Designing a minibinder against a Trm112 family protein

The target is a Trm112 family protein from Flavobacteriales, or possibly one domain of it.

Target sequence: MQKLMLNKLCCPMDKSELHIEIYKEDETGEVLEGMMTCPDCKRYYPIIYSIPIMTPDDYRQKELEAPMLKRWGLEMDASKPETFQLASSSHVAIEK

The binder starts as this 94-residue design: QNAVDLIEELVEKFNFSERQKRIIYKVIRIAKEGYEKFSKKVIEYIKKNEDKLTKKERKLIEDVYFLLNSPGSFKSYKEYLKFAIKILKEYANQ

Structure prediction before any mutation:
Amino acid sequence: MQKLMLNKLCCPMDKSELHIEIYKEDETGEVLEGMMTCPDCKRYYPIIYSIPIMTPDDYRQKELEAPMLKRWGLEMDASKPETFQLASSSHVAIEK
Amino acid sequence: QNAVDLIEELVEKFNFSERQKRIIYKVIRIAKEGYEKFSKKVIEYIKKNEDKLTKKERKLIEDVYFLLNSPGSFKSYKEYLKFAIKILKEYANQ
Repeated sequence: MQKLMLNKLCCPMDKSELHIEIYKEDETGEVLEGMMTCPDCKRYYPIIYSIPIMTPDDYRQKELEAPMLKRWGLEMDASKPETFQLASSSHVAIEK
Repeated sequence: QNAVDLIEELVEKFNFSERQKRIIYKVIRIAKEGYEKFSKKVIEYIKKNEDKLTKKERKLIEDVYFLLNSPGSFKSYKEYLKFAIKILKEYANQ
């Protein structure tokens, strides 16, 4: 997904502007792997294999997402399993 | 649903190549099989055909997937519609 397109997206729950972190891009600057987070509702929307995963909760596939979160040093908040929010300690793991 | 109908309508209005139409309708067919596994099946489709797809064709798959999956990620339906028309028209014009 092109960065310019990602910057136009908003949180599907509250329309807030998303914070975007890029983990992998190709030689043209296309985002292959990344994470979008809503600053208001704290929900996360991963980018996996160039695909932003912004589907409704019932269609989200934890089996697809969990290995990628682990690769990025992130973890789903286990205390809120149905909300797709990151564990607070996950952000510290990236800043080593 | 509404996103599928929109994309099918735009495919009829714009001059896509037969290969582009085949790609677009493949992604639509995956969506019609159920949104439950849509993301996973699209990723599998890209991975299995990675050697046979040009960069533009791969981006077409990604953009059609996104249009089908993310109408709610725009500020309004008007913004979504403008985006969908612009993106698909660019592929049709090459």

The site on the target consists largely of loops. One stretch presents Ile48, Tyr49, Ile51, Pro52 and Thr55, followed by Tyr59, Gln61 and Leu64. The target's N-terminal region contributes Met1, Met5, Leu9, Cys10 and Lys15, while Asp26, Glu27 and Glu30 form an acidic patch. The binder meets this surface mainly with helices 3 and 4 and their neighbouring loops.

All structures here are predicted, and each verdict on binding is computed from the modelled interface rather than measured. Mutations are always in the binder, and each design is built on and compared with the current lead, the best design so far.

1. What does Glu36Met/Ile43Leu do to the starting design? Predicted affinity holds steady, and neither mutation is kept. In the loop before helix 3, Met36 retains the backbone hydrogen bond to target Gln61 and also rests against Tyr59. On helix 3, Leu43 touches target Tyr49 but gives up Ile48 and Leu64, and binder Ile46, Lys47 and Glu50 lose their hold on Tyr49. New packing, including binder Lys40 against target Leu64, may offset these losses.

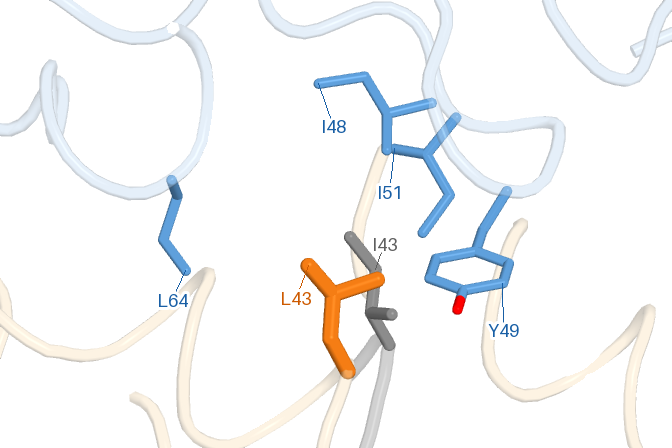
Ile43Leu is shown with the old side chain in gray, the new one in orange, and target Ile48, Tyr49, Ile51 and Leu64 in blue. In every panel, a dashed line is a polar contact in that particular model; the text counts only contacts that most of the models share.

2. How does the binder fare with Lys47Tyr/Lys75Trp? Predicted affinity falls, so the starting design stays. Lys47 on helix 3 lies against target Tyr49, and the loop residue Lys75 only grazes target Cys10 and Lys15. With aromatic rings replacing both, the binder cannot be placed reliably on the target, so there are no new contacts to interpret.

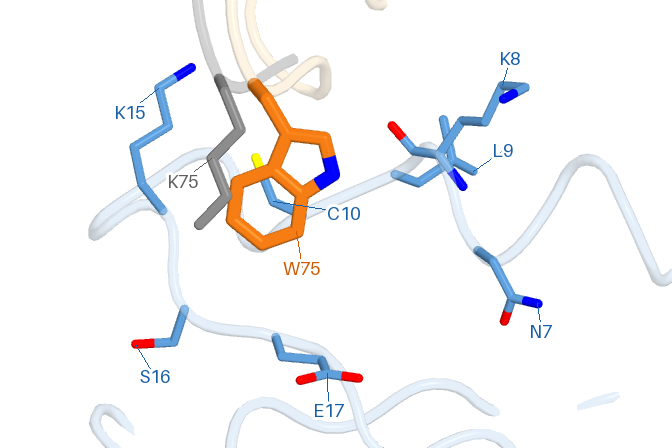
Lys75Trp appears beside target residues including Cys10 and Lys15.

3. What follows from Ile46Leu/Lys59Arg? Predicted affinity rises sharply, and this design becomes the current lead. On helix 3, Leu46 keeps the contact with target Tyr49 and also reaches Ile51. On helix 4, Arg59 preserves the salt bridge to target Glu30 while adding a hydrogen bond to Thr28 and packing against Gln2, as arginine's broad guanidinium group allows. Binder Val42 and Ile43 also close onto target Ile51, and binder Tyr65 hydrogen-bonds to the backbone of target Pro52. Better burial of Ile51 plausibly helps outweigh some contacts lost elsewhere, though neither mutation can be credited alone.

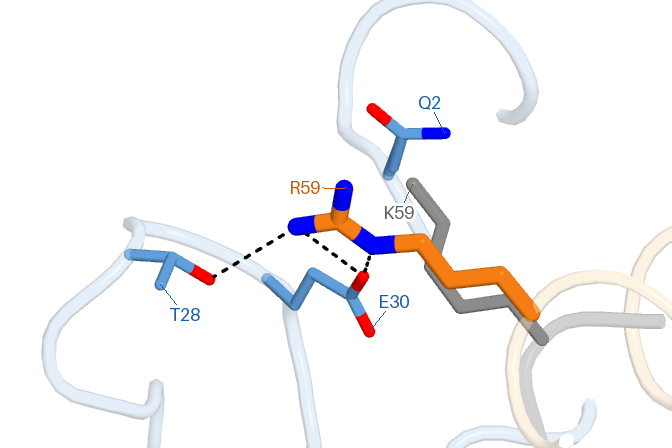
Lys59Arg is drawn with target Gln2, Thr28 and Glu30.

4. Does Lys55Arg/Glu62Asp, on helix 4, make a difference? The pair is predicted to diminish binding and is dropped. Position 55 trades a salt bridge with target Asp26 for packing against Thr28. The shorter Asp62 gains a hydrogen bond to target Ser50 but loses both packing and a hydrogen bond with Met1, and its negative charge remains near target Glu30. Preserving charge need not preserve contacts.

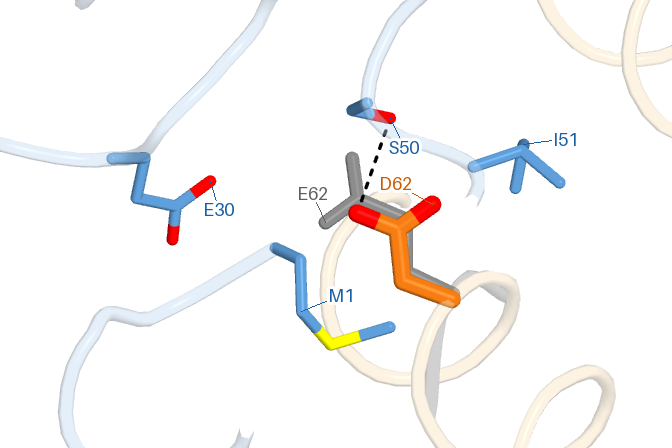
Glu62Asp is seen with target Met1, Glu30, Ser50 and Ile51.

5. What is the effect of Tyr35Phe/Lys55Glu? Predicted affinity is about the same, and the current lead stands. In the loop, Phe35 lies against target Tyr59 as tyrosine does, suggesting that the hydroxyl is dispensable. Glu55 loses the salt bridge to target Asp26 and only brushes Thr28, so that bridge seems to contribute little here.

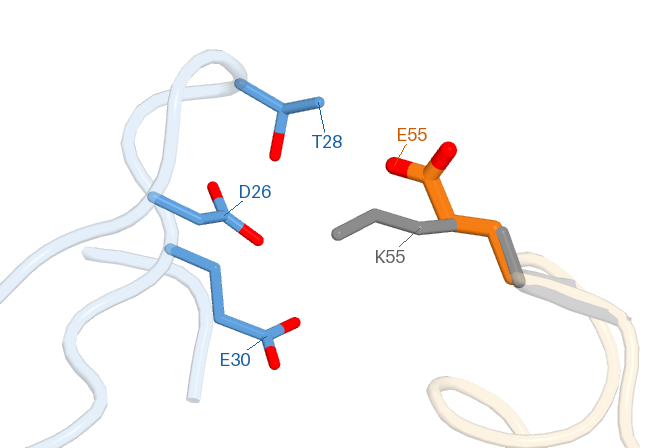
Lys55Glu is pictured with target Asp26, Thr28 and Glu30.

6. Where does Tyr35Gly/Glu36His/Arg59Lys leave the binder? Predicted affinity falls, and the mutations are set aside. Gly35 has no ring to lay against target Tyr59, although His36 keeps the contacts of the glutamate it replaces. Lys59 still pairs with target Glu30 but lacks arginine's contacts with Gln2 and Thr28. Either loss could account for the result, as could a more flexible loop.

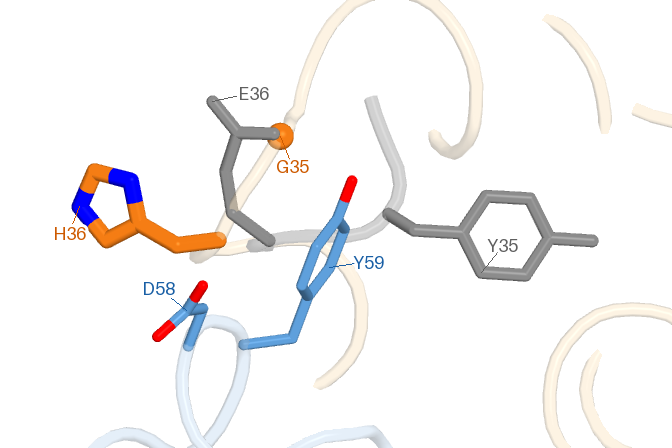
Glu36His and Tyr35Gly are shown with target Asp58 and Tyr59.

7. What happens with Asn2Ser/Lys55Arg? These mutations are predicted to boost binding, and both enter the current lead. Position 2, on helix 1, has no lasting contact with the target before or after. Arg55 gives up the salt bridge to target Asp26 and merely skims Glu27, so the contacts do not explain the gain. Since design 4 also carries Lys55Arg, Glu62Asp looks the likelier cause of the decline there.

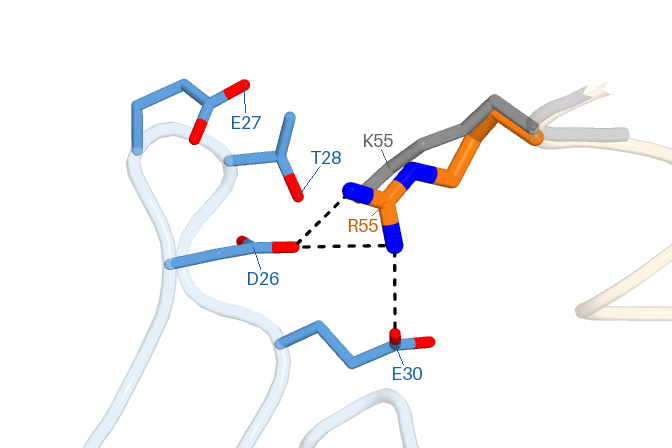
Lys55Arg appears with target Asp26, Glu27, Thr28 and Glu30.

8. How does Ser39Gly/Leu46Val/Arg55Gln compare? Predicted affinity falls steeply, and design 7 remains the current lead. The shorter Val46 no longer reaches target Tyr49 or Ile51, and binder Val42 and Ile43 also come away from Ile51. Positions 39 and 55 have only marginal contacts to lose. Loosened hydrophobic packing is thus the likeliest explanation, though glycine and valine may also destabilize helix 3.

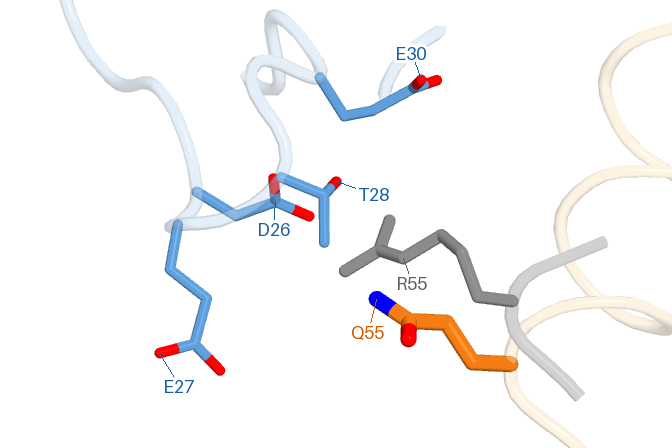
Arg55Gln is drawn beside target Asp26, Glu27, Thr28 and Glu30.

9. What comes of Lys37Leu/Lys40Arg/Phe66Leu? Predicted affinity rises, making this the current lead. Loop position 37 still only grazes target Gln61, whereas Arg40 on helix 3 now settles against that residue. On helix 4, Leu66 keeps target Met1 and Leu9 and exchanges Met5 for Pro52. Binder Arg55 and Asn69 gain hydrogen bonds to target Thr28 and Thr55 respectively, while binder Glu62 loses its bond to the backbone of target Met1. The smaller leucine may let helix 4 seat differently, but its effect is not isolated.

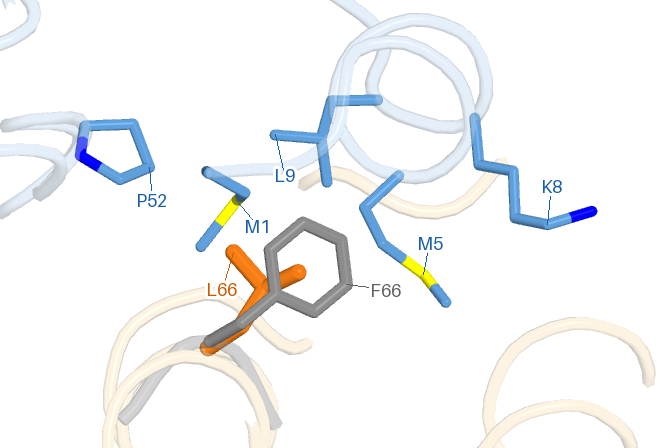
Phe66Leu is shown among target Met1, Met5, Lys8, Leu9 and Pro52.

10. What does Ile43Phe/Lys47Leu do on helix 3? It is predicted to diminish binding greatly and is not kept. Ile43 nestles among target Ile48, Tyr49, Ile51 and Leu64, whereas Phe43 meets only Ile51 and Ile53. Binder positions 46 and 47 both lose target Tyr49, and the backbone of binder Glu36 loses its hydrogen bond to target Gln61. The ring may be too bulky for the helix to sit as before.

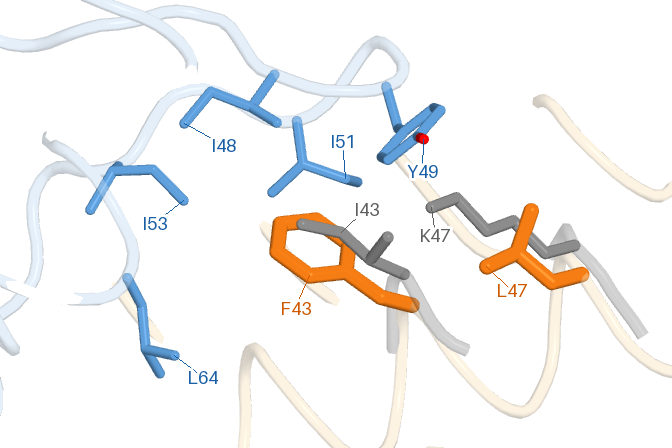
Ile43Phe and Lys47Leu appear with target Ile48, Tyr49, Ile51, Ile53 and Leu64.

11. Does Arg40Gln/Phe74Met change the picture? Predicted affinity stays level, so design 9 remains the current lead. Gln40 lets go of target Gln61. In the loop after helix 4, Met74 shifts its packing from target Leu9 to Lys8 but keeps the backbone hydrogen bond to Lys15. Both positions appear to have some latitude, perhaps helped by new contacts from binder Glu62 and Asp63.

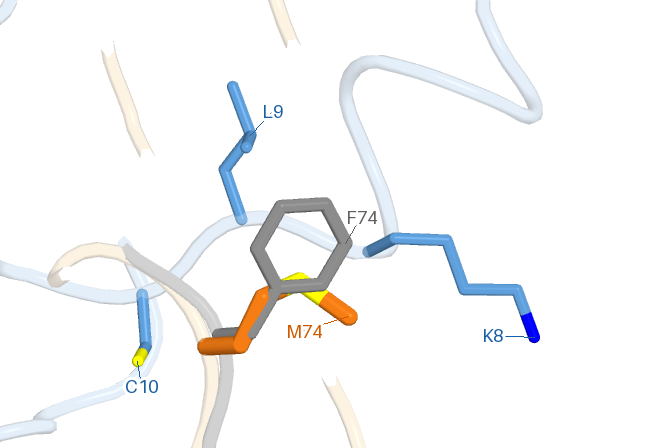
Phe74Met is pictured with target Lys8, Leu9 and Cys10.

12. How does the binder respond to Glu50Phe/Arg59Met/Glu62Gln? Predicted affinity is essentially unchanged, and nothing is carried forward. Phe50 on helix 3 loses the hydrogen bond to target Tyr49, and Met59 loses the salt bridge to target Glu30. Gln62, however, replaces a negative charge near Glu30 with a hydrogen bond to it. Relief of that repulsion may balance the losses.

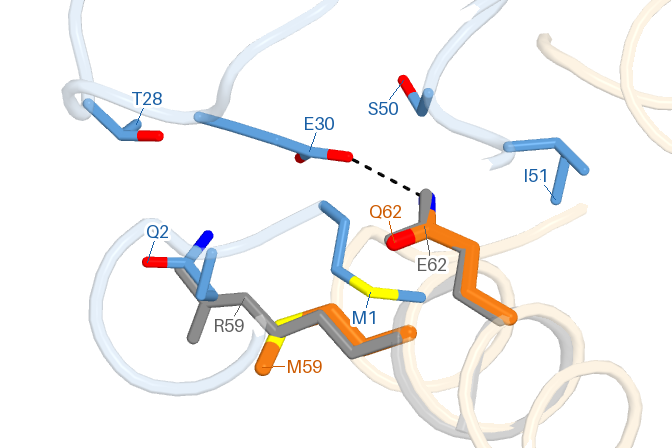
Glu62Gln and Arg59Met are seen with target residues including Met1, Gln2, Glu30 and Ile51.

13. What about Ser39Glu/Asn69Asp, on helices 3 and 4? Predicted affinity hardly moves, leaving the current lead in place. Both new side chains still hydrogen-bond to target Thr55, whose hydroxyl can donate to a carboxylate. Glu39 adds packing against target Ile53, which may compensate for binder Val42 and Ile43 losing target Ile51 and Leu64 respectively.

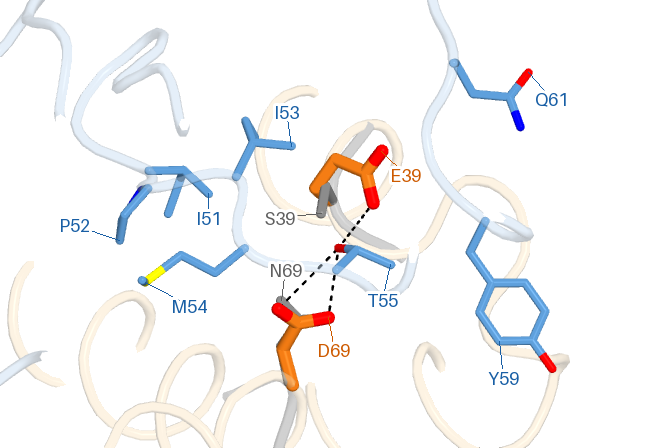
Ser39Glu and Asn69Asp are drawn with target residues including Ile53 and Thr55.

14. What results from Ile43Trp/Tyr65Ile? Predicted affinity falls sharply, and the design is discarded. Trp43 retains target Ile48, Tyr49 and Leu64 but loses Ile51. On helix 4, Ile65 still touches target Ile51, but it no longer reaches Pro52 and has no hydroxyl to bond with that residue's backbone. Both mutations disturb the same stretch of the target, which may explain the size of the drop.

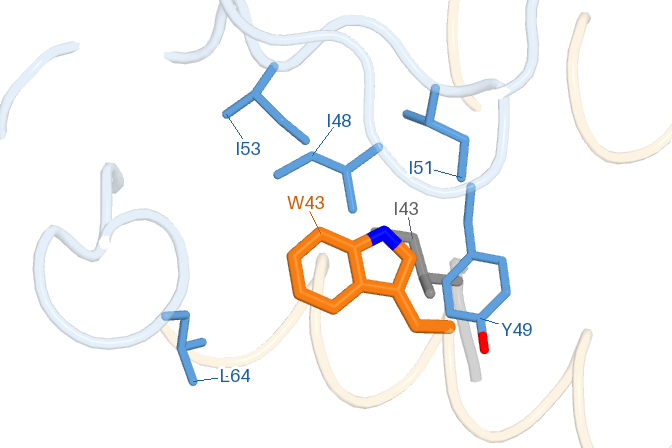
Ile43Trp is shown with target Ile48, Tyr49, Ile51, Ile53 and Leu64.

15. How does Tyr65Phe/Ser70Ile turn out? The pair is predicted to diminish binding, so the current lead stays. Phe65 remains against target Ile51 but loses the packing and hydrogen bond with Pro52. In the following loop, Ile70 adds hydrophobic contact with target Leu9 and Met54. A decline despite that addition suggests the tyrosine hydroxyl matters, although binder Ser39 and Arg55 also lose polar contacts.

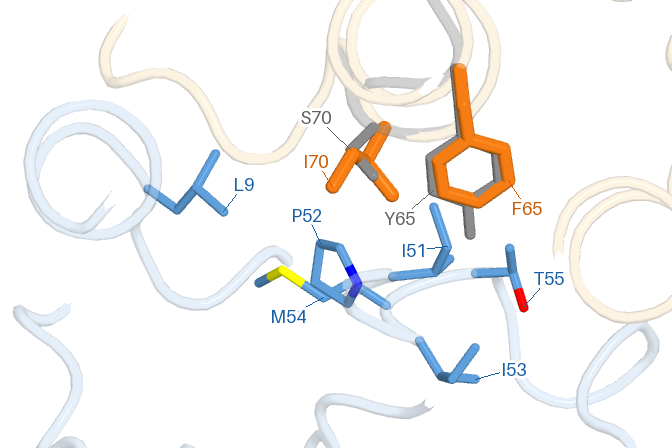
Tyr65Phe and Ser70Ile appear with target residues including Leu9, Ile51, Pro52 and Met54.

16. What is the outcome of Ile43Phe/Phe74Tyr? Predicted affinity falls, and neither mutation is adopted. Tyr74 keeps phenylalanine's contacts and adds target Lys8, while Phe43 exchanges target Leu64 for Ile53. As in design 10, binder Glu36, Val42 and Leu46 lose their respective contacts with target Gln61, Ile51 and Tyr49. The repeated pattern points to the ring at position 43 displacing its neighbours.

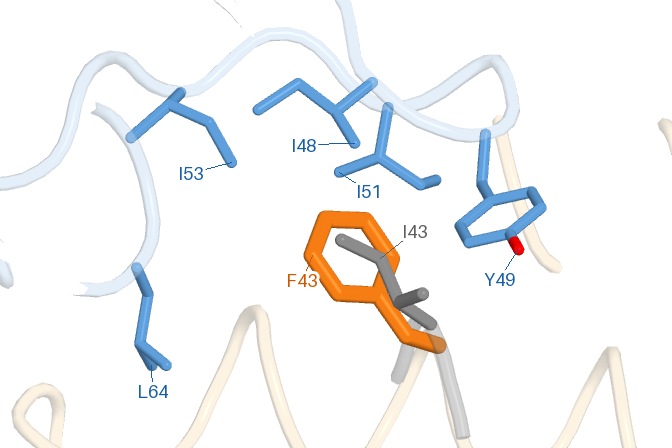
Ile43Phe is pictured among target Ile48, Tyr49, Ile51, Ile53 and Leu64.

17. What does Tyr65Leu/Gly72Asp bring? It is predicted to diminish binding, and design 9 is retained. Leu65 touches target Ile51 but loses Pro52, including the hydrogen bond. In the loop, Asp72 keeps the backbone bond to target Lys15 and adds contact with Pro12. Losing the tyrosine again seems the likelier cause, especially as binder Val42 and Ile43 also shed some packing.

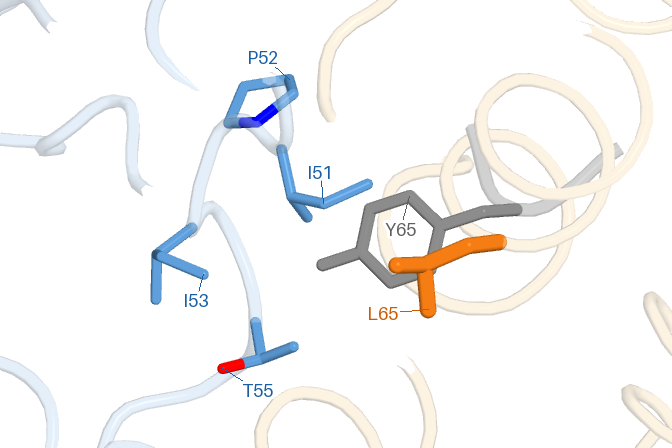
Tyr65Leu is seen beside target Ile51, Pro52, Ile53 and Thr55.

18. How does Arg55Asn/Leu66Lys/Gly72Glu fare? Predicted affinity falls a long way, and the mutations are dropped. In the current lead, Arg55 forms salt bridges with target Asp26, Glu27 and Glu30 and a hydrogen bond to Thr28, all of which Asn55 loses. Lys66 bonds to the backbone of target Met5 but leaves Pro52 and brings a charge against nonpolar Met1 and Leu9. Glu72 makes the same contacts as Asp72 in design 17. Lost charge pairing and a partly buried lysine are both plausible causes.

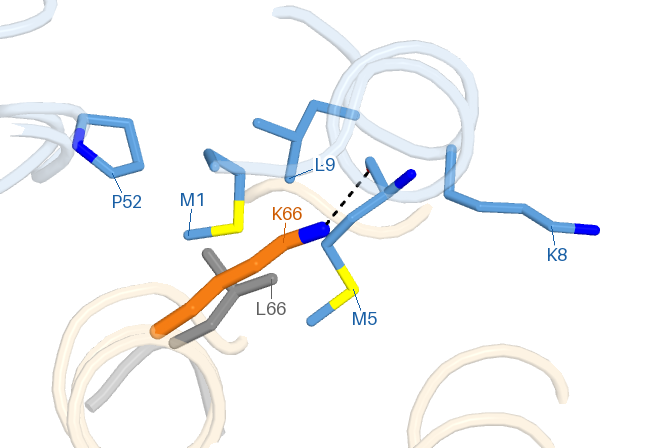
Leu66Lys is drawn with target Met1, Met5, Lys8, Leu9 and Pro52.

The best design overall is design 9, which carries Asn2Ser/Lys37Leu/Lys40Arg/Ile46Leu/Lys55Arg/Lys59Arg/Phe66Leu. Its predicted affinity is far above that of the starting design, and its interface is modelled with confidence.

Final sequence: QSAVDLIEELVEKFNFSERQKRIIYKVIRIAKEGYELFSRKVIEYLKKNEDKLTRKERRLIEDVYLLLNSPGSFKSYKEYLKFAIKILKEYANQ

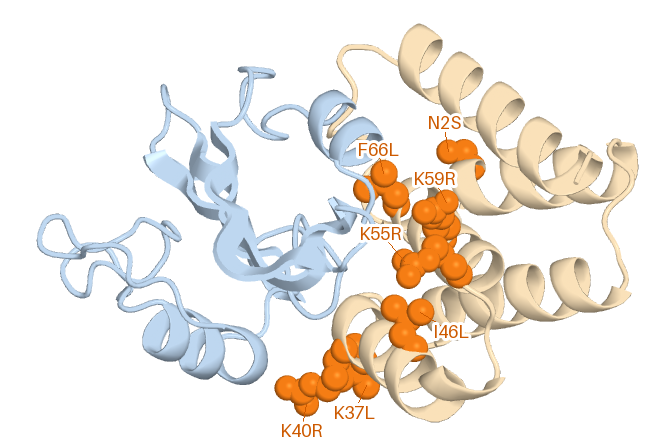
The whole final complex shows the target in pale blue and the binder in pale orange, with side chains that differ from the start as orange spheres.

What, then, does this target want from a binder? The predictions favor medium-sized aliphatic side chains around target Tyr49 and Ile51, supplied by binder Val42, Ile43 and Leu46. They favor tyrosine at binder position 65, where the ring covers target Ile51 and the hydroxyl bonds to the Pro52 backbone. A nonpolar residue such as leucine at binder position 66 suits target Met1, Leu9 and Pro52, and an aromatic ring at binder position 35 suits target Tyr59.

Around that core, the best model has binder Arg55 and Arg59 facing the target's acidic patch, although some designs give up a salt bridge there at little predicted cost. The backbone of binder residues 72 to 74 hydrogen-bonds to target Cys10 and Lys15, and binder positions 39, 40, 69 and 74 tolerate some substitution.

The predictions disfavor designs with an aromatic residue at binder position 43, a shorter side chain at 46, a replacement for Tyr65, a charge at 66, aspartate at 62 or glycine at 35. Each of these comes paired with other mutations, so the evidence is firmest where the pattern repeats, at positions 43 and 65.